Side-chain substitutions in a nanobody designed against archaeal ribosomal protein uL29

The target, protein uL29 of the large ribosomal subunit, has the sequence: MPNLKAKLLKEQEPDKLRETLFDLRAELSKLRSTAARGLNKKDTGKIRKVRRDIARVLTTMTERGVGE

The starting nanobody (VHH) has the sequence: QVQLVESGGGLVQAGGSLRLACIASGRTFDIYAMAWFRQAPGKEREFVAAIRWIVGRTYYGESVKGRFTISRDNAKNTVYLQMNRLKPEDTAVYFCAAADFPGVSYSVEEAYDFWGQGTQVTVSS

This is the structural model for those sequences.
Amino acid sequence: MPNLKAKLLKEQEPDKLRETLFDLRAELSKLRSTAARGLNKKDTGKIRKVRRDIARVLTTMTERGVGE
Amino acid sequence: QVQLVESGGGLVQAGGSLRLACIASGRTFDIYAMAWFRQAPGKEREFVAAIRWIVGRTYYGESVKGRFTISRDNAKNTVYLQMNRLKPEDTAVYFCAAADFPGVSYSVEEAYDFWGQGTQVTVSS
């Protein structure tokens, strides 16, 4: 699983990597906004996962020389 | 682990409509996207539609664009496929799928780790 998922990410077109990063940041922003208003306190685990996945995408972009 | 159960399949006349539902249970916090695929007899599984779980971005296969609508009900952990103007060519087993990996292409089967058992849709002429 992790090797397959890393392979999918490494093979993506640069514009798709940028789209994924954009969507993840939008997801994080929405999760944080809901949590700040107390509307969904169970999102803390999801926030952590999304932050980690953003880091994974950024690392892949750096390794491939793909700019934001 | 995520379990997916599809419902709403059946027999429908050409030109008619049908709504499929897929209920996710288990570790649903990890889901980034859900999708529908379909497989007609003797053919390979085909991408139908996908939706990102939180931001709601949608993707459609060309053969269903304009006729099918994917949507999500966050409170019910359910994704829907509204199928309008059905054609005999839409006859297939429809599978719900879920991805827990940041999606780079949600139109490919490899993006999805969890799959339902499928629901039959038959469109008569």

The site is largely helical. It combines nonpolar target residues (L8, L9, L24, A26, L31, V50) with acidic ones (E19, D23, E27, D53) and several lysines (K5, K30, K46, K49). Numbering is sequential along each chain and follows no antibody scheme. All structures and binding effects here, however plausible, are computed and not measured. Each step is compared with the parent, the best design up to that point.

The first step is D100->R in the binder's CDR3, where the aspartate forms a salt bridge with target K5 and a backbone hydrogen bond to K49. The variant underperforms in silico. It cannot be placed reliably on the target, perhaps because a positive charge now faces two lysines.

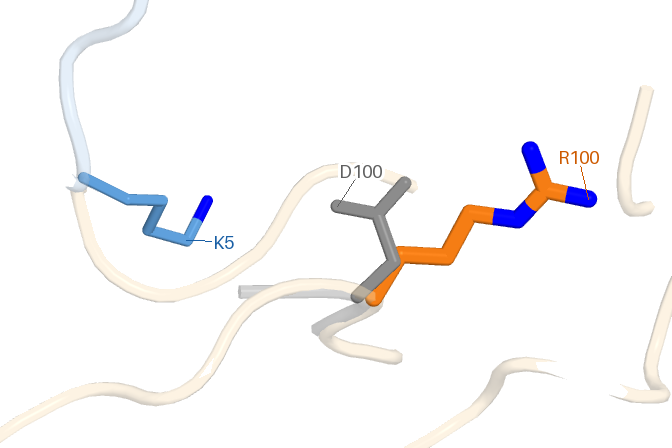
D100->R beside target K5, with the old side chain in gray, the new one in orange and the target in blue. The close-ups each come from a single predicted structure, whose polar contacts are dashed; the text goes by what most predictions agree on, which may be fewer bonds.

Y32->Q alters a CDR1 tyrosine that rests against target L24, K49, V50 and D53 and hydrogen-bonds to D53. Predicted binding is essentially unchanged. The glutamine only grazes E27 and L31, and the contacts do not explain why losing the ring is tolerated.

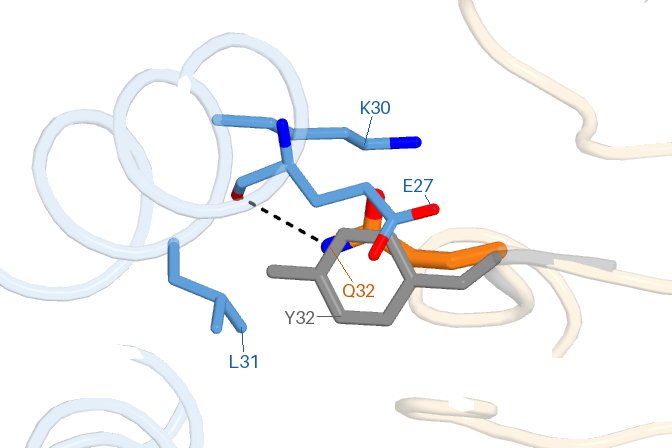
Y32->Q with target E27, K30 and L31, the old binder superposed on the new pose.

D113->A removes a CDR3 carboxylate that also pairs with target K5. This variant performs on a par with the parent in silico. The alanine makes no lasting contact, so the salt bridge appears dispensable, at least while binder D100 is present.

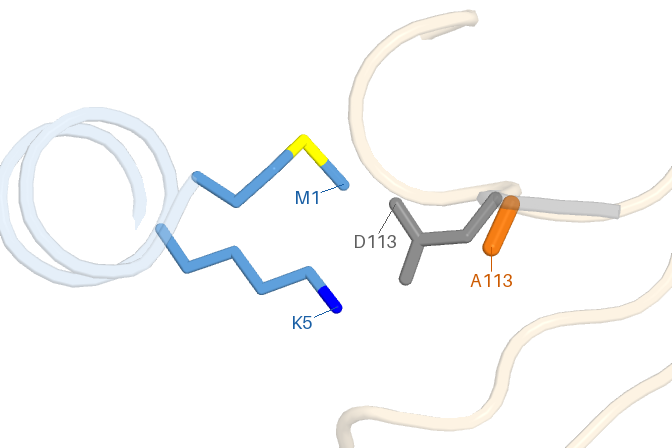
D113->A near target M1 and K5.

D100->G takes away the binder's other side chain paired with target K5. The substitution is predicted to weaken binding, and no dependable pose emerges. Since glycine adds no positive charge, both results at this position may reflect the loss of the aspartate itself, although glycine could also loosen the loop.

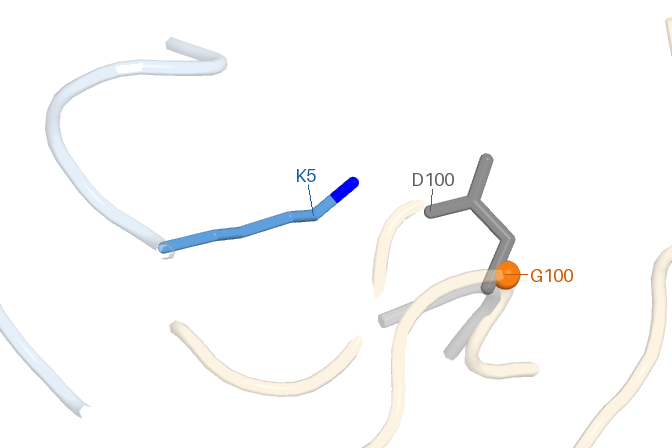
D100->G beside target K5.

Y32->K puts a flexible, charged chain in place of the ring lying on target L24, K49, V50 and D53. It underperforms in silico, leaving the complex poorly defined. Lysine might pair with D53, but plausibly sits badly beside K49 and the two nonpolar residues.

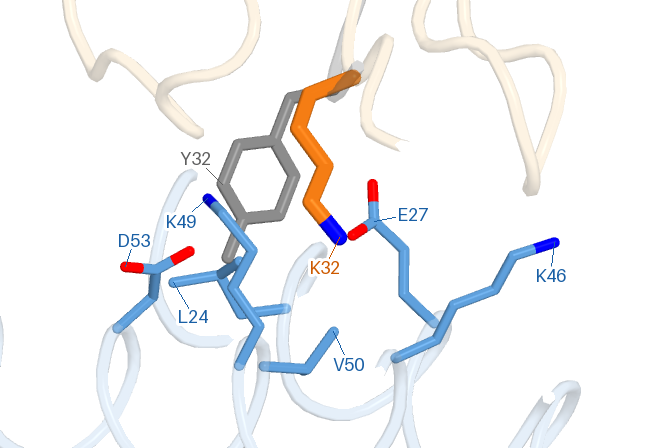
Y32->K among target L24, E27, K46, K49, V50 and D53.

In CDR2, R57->L replaces an arginine that lies against target D23 and forms a salt bridge with it. Weaker binding is predicted. The pose becomes uncertain, probably because leucine offers no charge to this acidic stretch of helix.

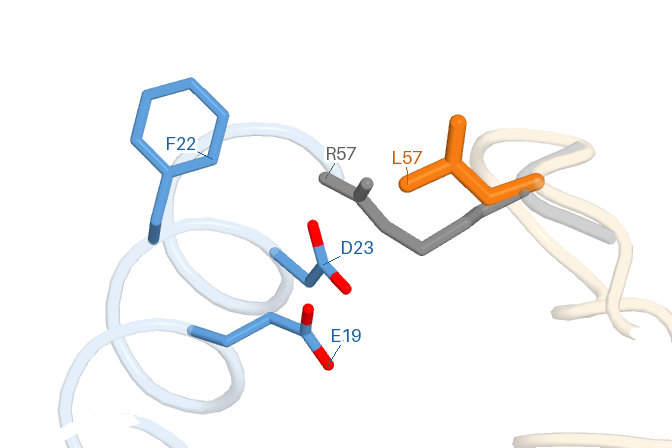
R57->L with target E19, F22 and D23, the variant superposed on the parent's pose.

V55->I adds one methyl group to a CDR2 residue touching target A26 and E27. The variant outperforms the parent in silico by a wide margin and becomes the new parent. Isoleucine keeps both contacts and extends to D23. Elsewhere, binder F101 reaches target L8 and binder V104 engages E19 and T20, while binder R52 loses its salt bridge to D23. The gain may therefore come from a resettling of the interface as well as from fuller coverage of the helix.

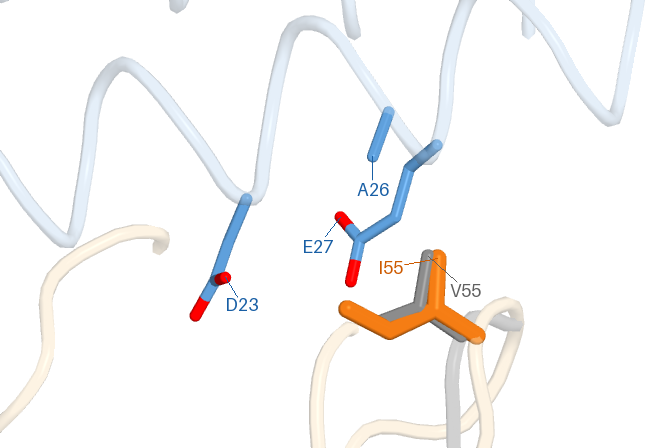
V55->I against target D23, A26 and E27.

The next step combines I55->L, at the contact with target D23, A26 and E27, and F101->L, where a CDR3 ring covers K5, L8 and L9. Together they are predicted to weaken binding greatly. No reliable pose is found. Altered branching at 55 or a smaller surface at 101 could be responsible, and the two cannot be separated.

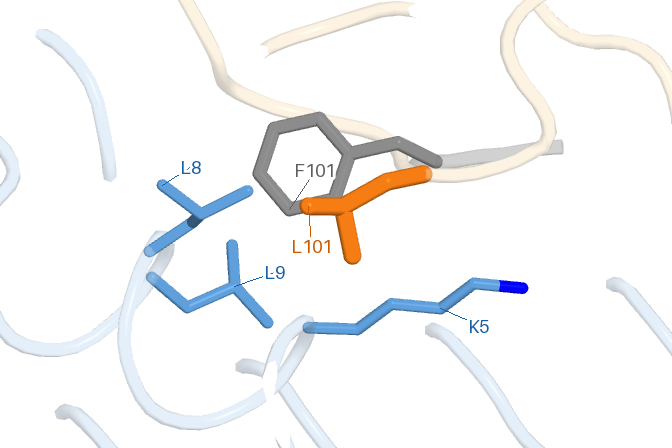
F101->L beside target K5, L8 and L9.

Y32->Q is now applied to the I55 parent, whose tyrosine still touches target L24, K49, V50 and D53. This time it underperforms in silico. Glutamine retains a hydrogen bond to D53 but none of the packing, and binder I31 loses its backbone bond to target K46. The value of the ring seems to depend on the rest of the interface.

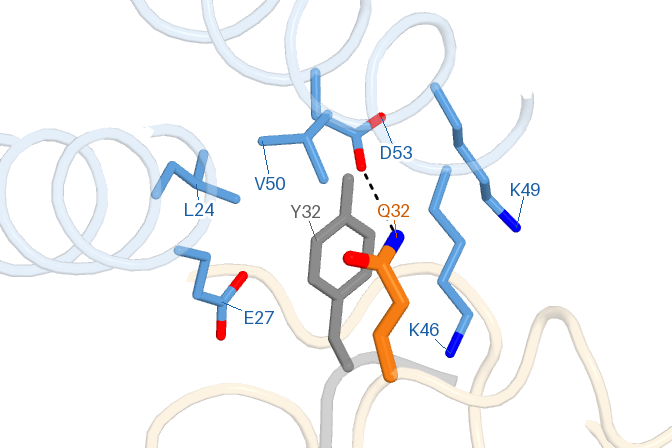
Y32->Q among target L24, E27, K46, K49, V50 and D53.

Y32->H offers the same four target residues a smaller, more polar ring. The predicted weakening of binding is large. Histidine only brushes E27, K49 and V50, and the bond from binder I31 to K46 again disappears. Aromaticity alone seems insufficient without the reach of tyrosine.

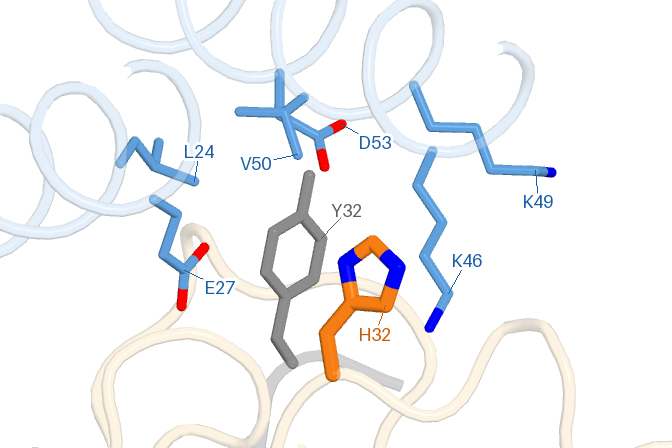
Y32->H among target L24, E27, K46, K49, V50 and D53.

F29->E introduces an acid at a CDR1 position whose backbone hydrogen-bonds to target K46. The variant underperforms the parent in silico. Glutamate hardly meets K46 and forms no salt bridge, so the charge apparently offers nothing to offset the lost backbone bond.

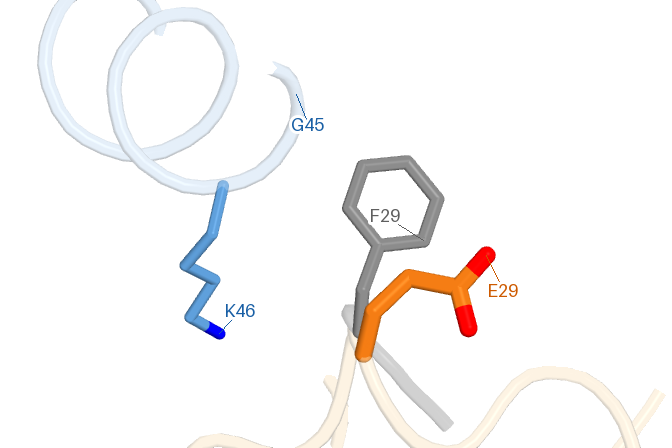
F29->E near target G45 and K46.

R57->K alters the binder's salt bridge to target D23, and is made together with E110->I, at a CDR3 residue touching L4. The pair is predicted to weaken binding. Lysine nevertheless bridges to both E19 and D23, and isoleucine touches L4 and L8. Binder Y59 and V104 lose contacts with E19, and F101 loses L8, which may outweigh these additions. Neither substitution can be blamed individually.

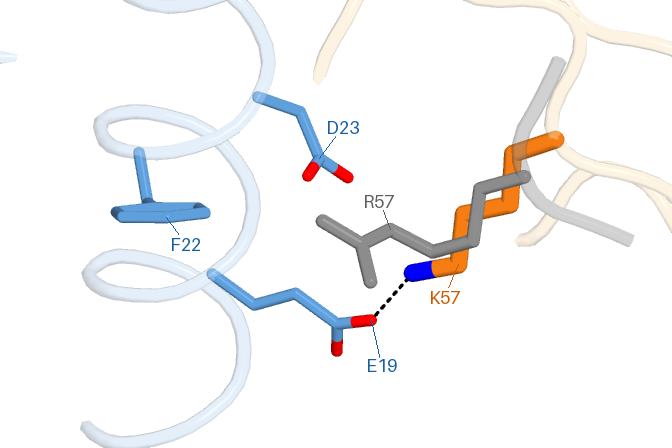
R57->K with target E19, F22 and D23.

F29->L, at the backbone bond to target K46, is paired with V104->A, where valine lies against E19 and T20 and makes backbone bonds to Q12 and T20. This variant outperforms the parent in silico and succeeds it. All these backbone bonds persist, while leucine reaches K42 and alanine meets K16. Binder R52 also recovers its salt bridge to D23. A smaller residue at 104 may let CDR3 sit more comfortably, though this step alone cannot apportion the credit.

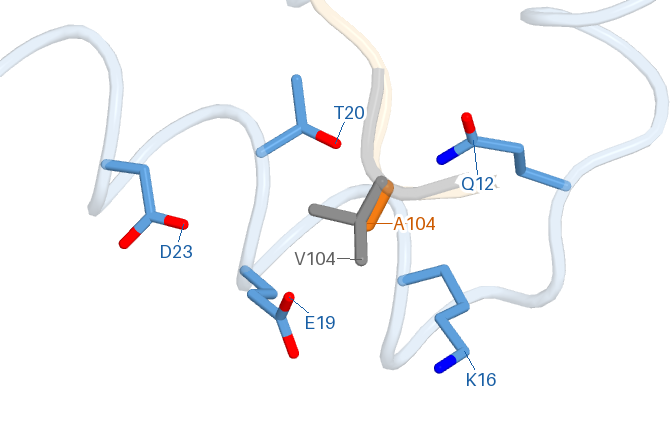
V104->A with target Q12, K16, E19, T20 and D23.

I31->V shortens a CDR1 residue whose backbone binds target K46, while I55->L reshapes the side chain on D23, A26 and E27. The combination underperforms severely in silico. Both positions keep their partners, but binder Y59 loses its hydrogen bond to E19, and binder D100 loses its backbone bond to K5 and its salt bridge to K49. Leucine at 55 is common to two large predicted losses, which makes it suspect, although it is never tested alone.

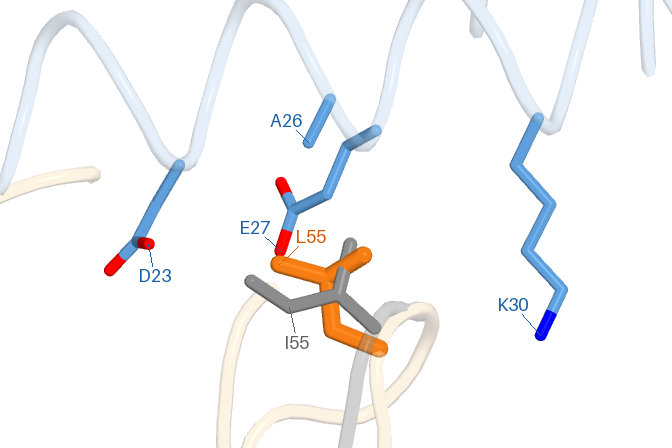
I55->L with target D23, A26, E27 and K30.

L29->F and I55->V restore two starting residues, at the contacts with target K42 and K46 and with D23, A26 and E27, respectively. Predicted binding stays about level, and the parent is retained. The contacts of both positions are preserved. This variant differs from the starting design only by V104->A, which suggests that the alanine is valuable and that isoleucine at 55 matters less in its presence.

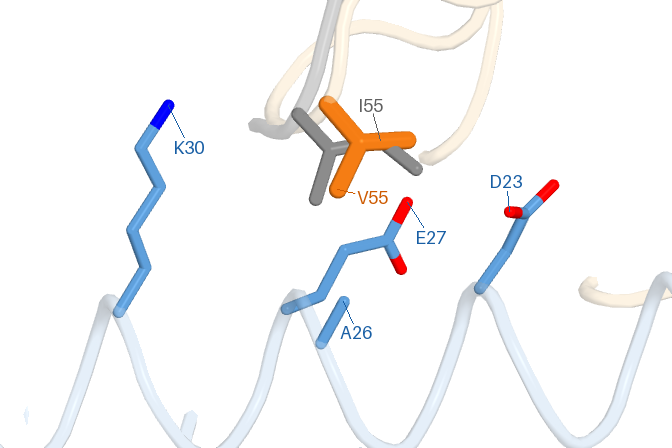
I55->V with target D23, A26, E27 and K30.

I54->L changes a CDR2 residue lying on target E27, K30 and L31, and S105->T changes a CDR3 residue hydrogen-bonded to Q12. In silico, the variant is comparable to the parent, which stays in place. Leucine covers the same residues and adds a backbone bond to K30, and threonine keeps the bond to Q12. Both probably preserve the relevant chemistry.

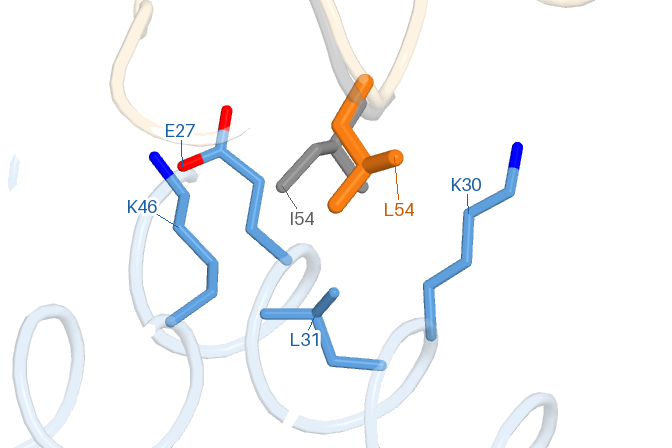
I54->L with target E27, K30, L31 and K46.

Y32->R places a long cation where tyrosine contacts target L24, K49, V50 and D53. It is predicted to weaken binding sharply. Arginine forms salt bridges with E27 and D53 but gives up the packing, and binder Y59 shifts its hydrogen bond from E19 to D23. Exposed ion pairs seem a poor exchange for a ring covering nonpolar surface.

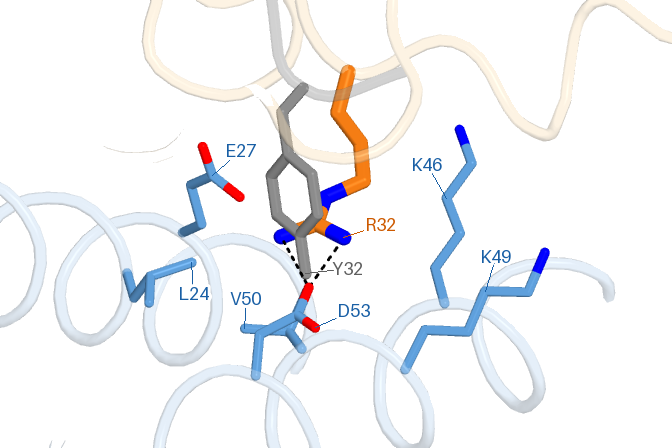
Y32->R among target L24, E27, K46, K49, V50 and D53.

The best design overall carries F29->L, V55->I and V104->A. It far outperforms the starting design in silico, and its interface is modelled with moderate confidence. Its sequence is: QVQLVESGGGLVQAGGSLRLACIASGRTLDIYAMAWFRQAPGKEREFVAAIRWIIGRTYYGESVKGRFTISRDNAKNTVYLQMNRLKPEDTAVYFCAAADFPGASYSVEEAYDFWGQGTQVTVSS

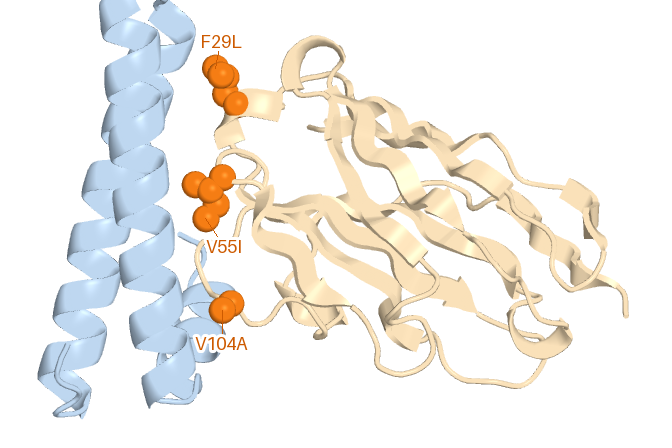
The final complex, with the target in pale blue, the binder in pale orange and the side chains that differ from the start as orange spheres.

The predictions favor a binder that covers the target's nonpolar patches and keeps particular charge pairs. Tyrosine is preferred at binder position 32, spanning target L24, K49, V50 and D53, and no replacement improves on it. Aspartate at 100 suits target K5 and K49, whereas the acid at 113 appears optional. Arginine at 57 suits target D23, alongside binder R52 and Y59, which engage the same acidic helix. Position 55 favors a beta-branched side chain, isoleucine or valine, and position 54 accepts isoleucine or leucine. In CDR3, the favored arrangement keeps F101 over target K5, L8 and L9, a small residue at 104 and a hydroxyl at 105 for Q12. Leucine or phenylalanine serves at 29, whose backbone joins that of I31 in binding target K46.

The predictions argue against a positive charge or histidine at 32, glutamate at 29, leucine at 57 and removal of the acid at 100. Less certainly, they disfavor leucine at 55 or 101. Added salt bridges do not by themselves improve predicted binding at this site.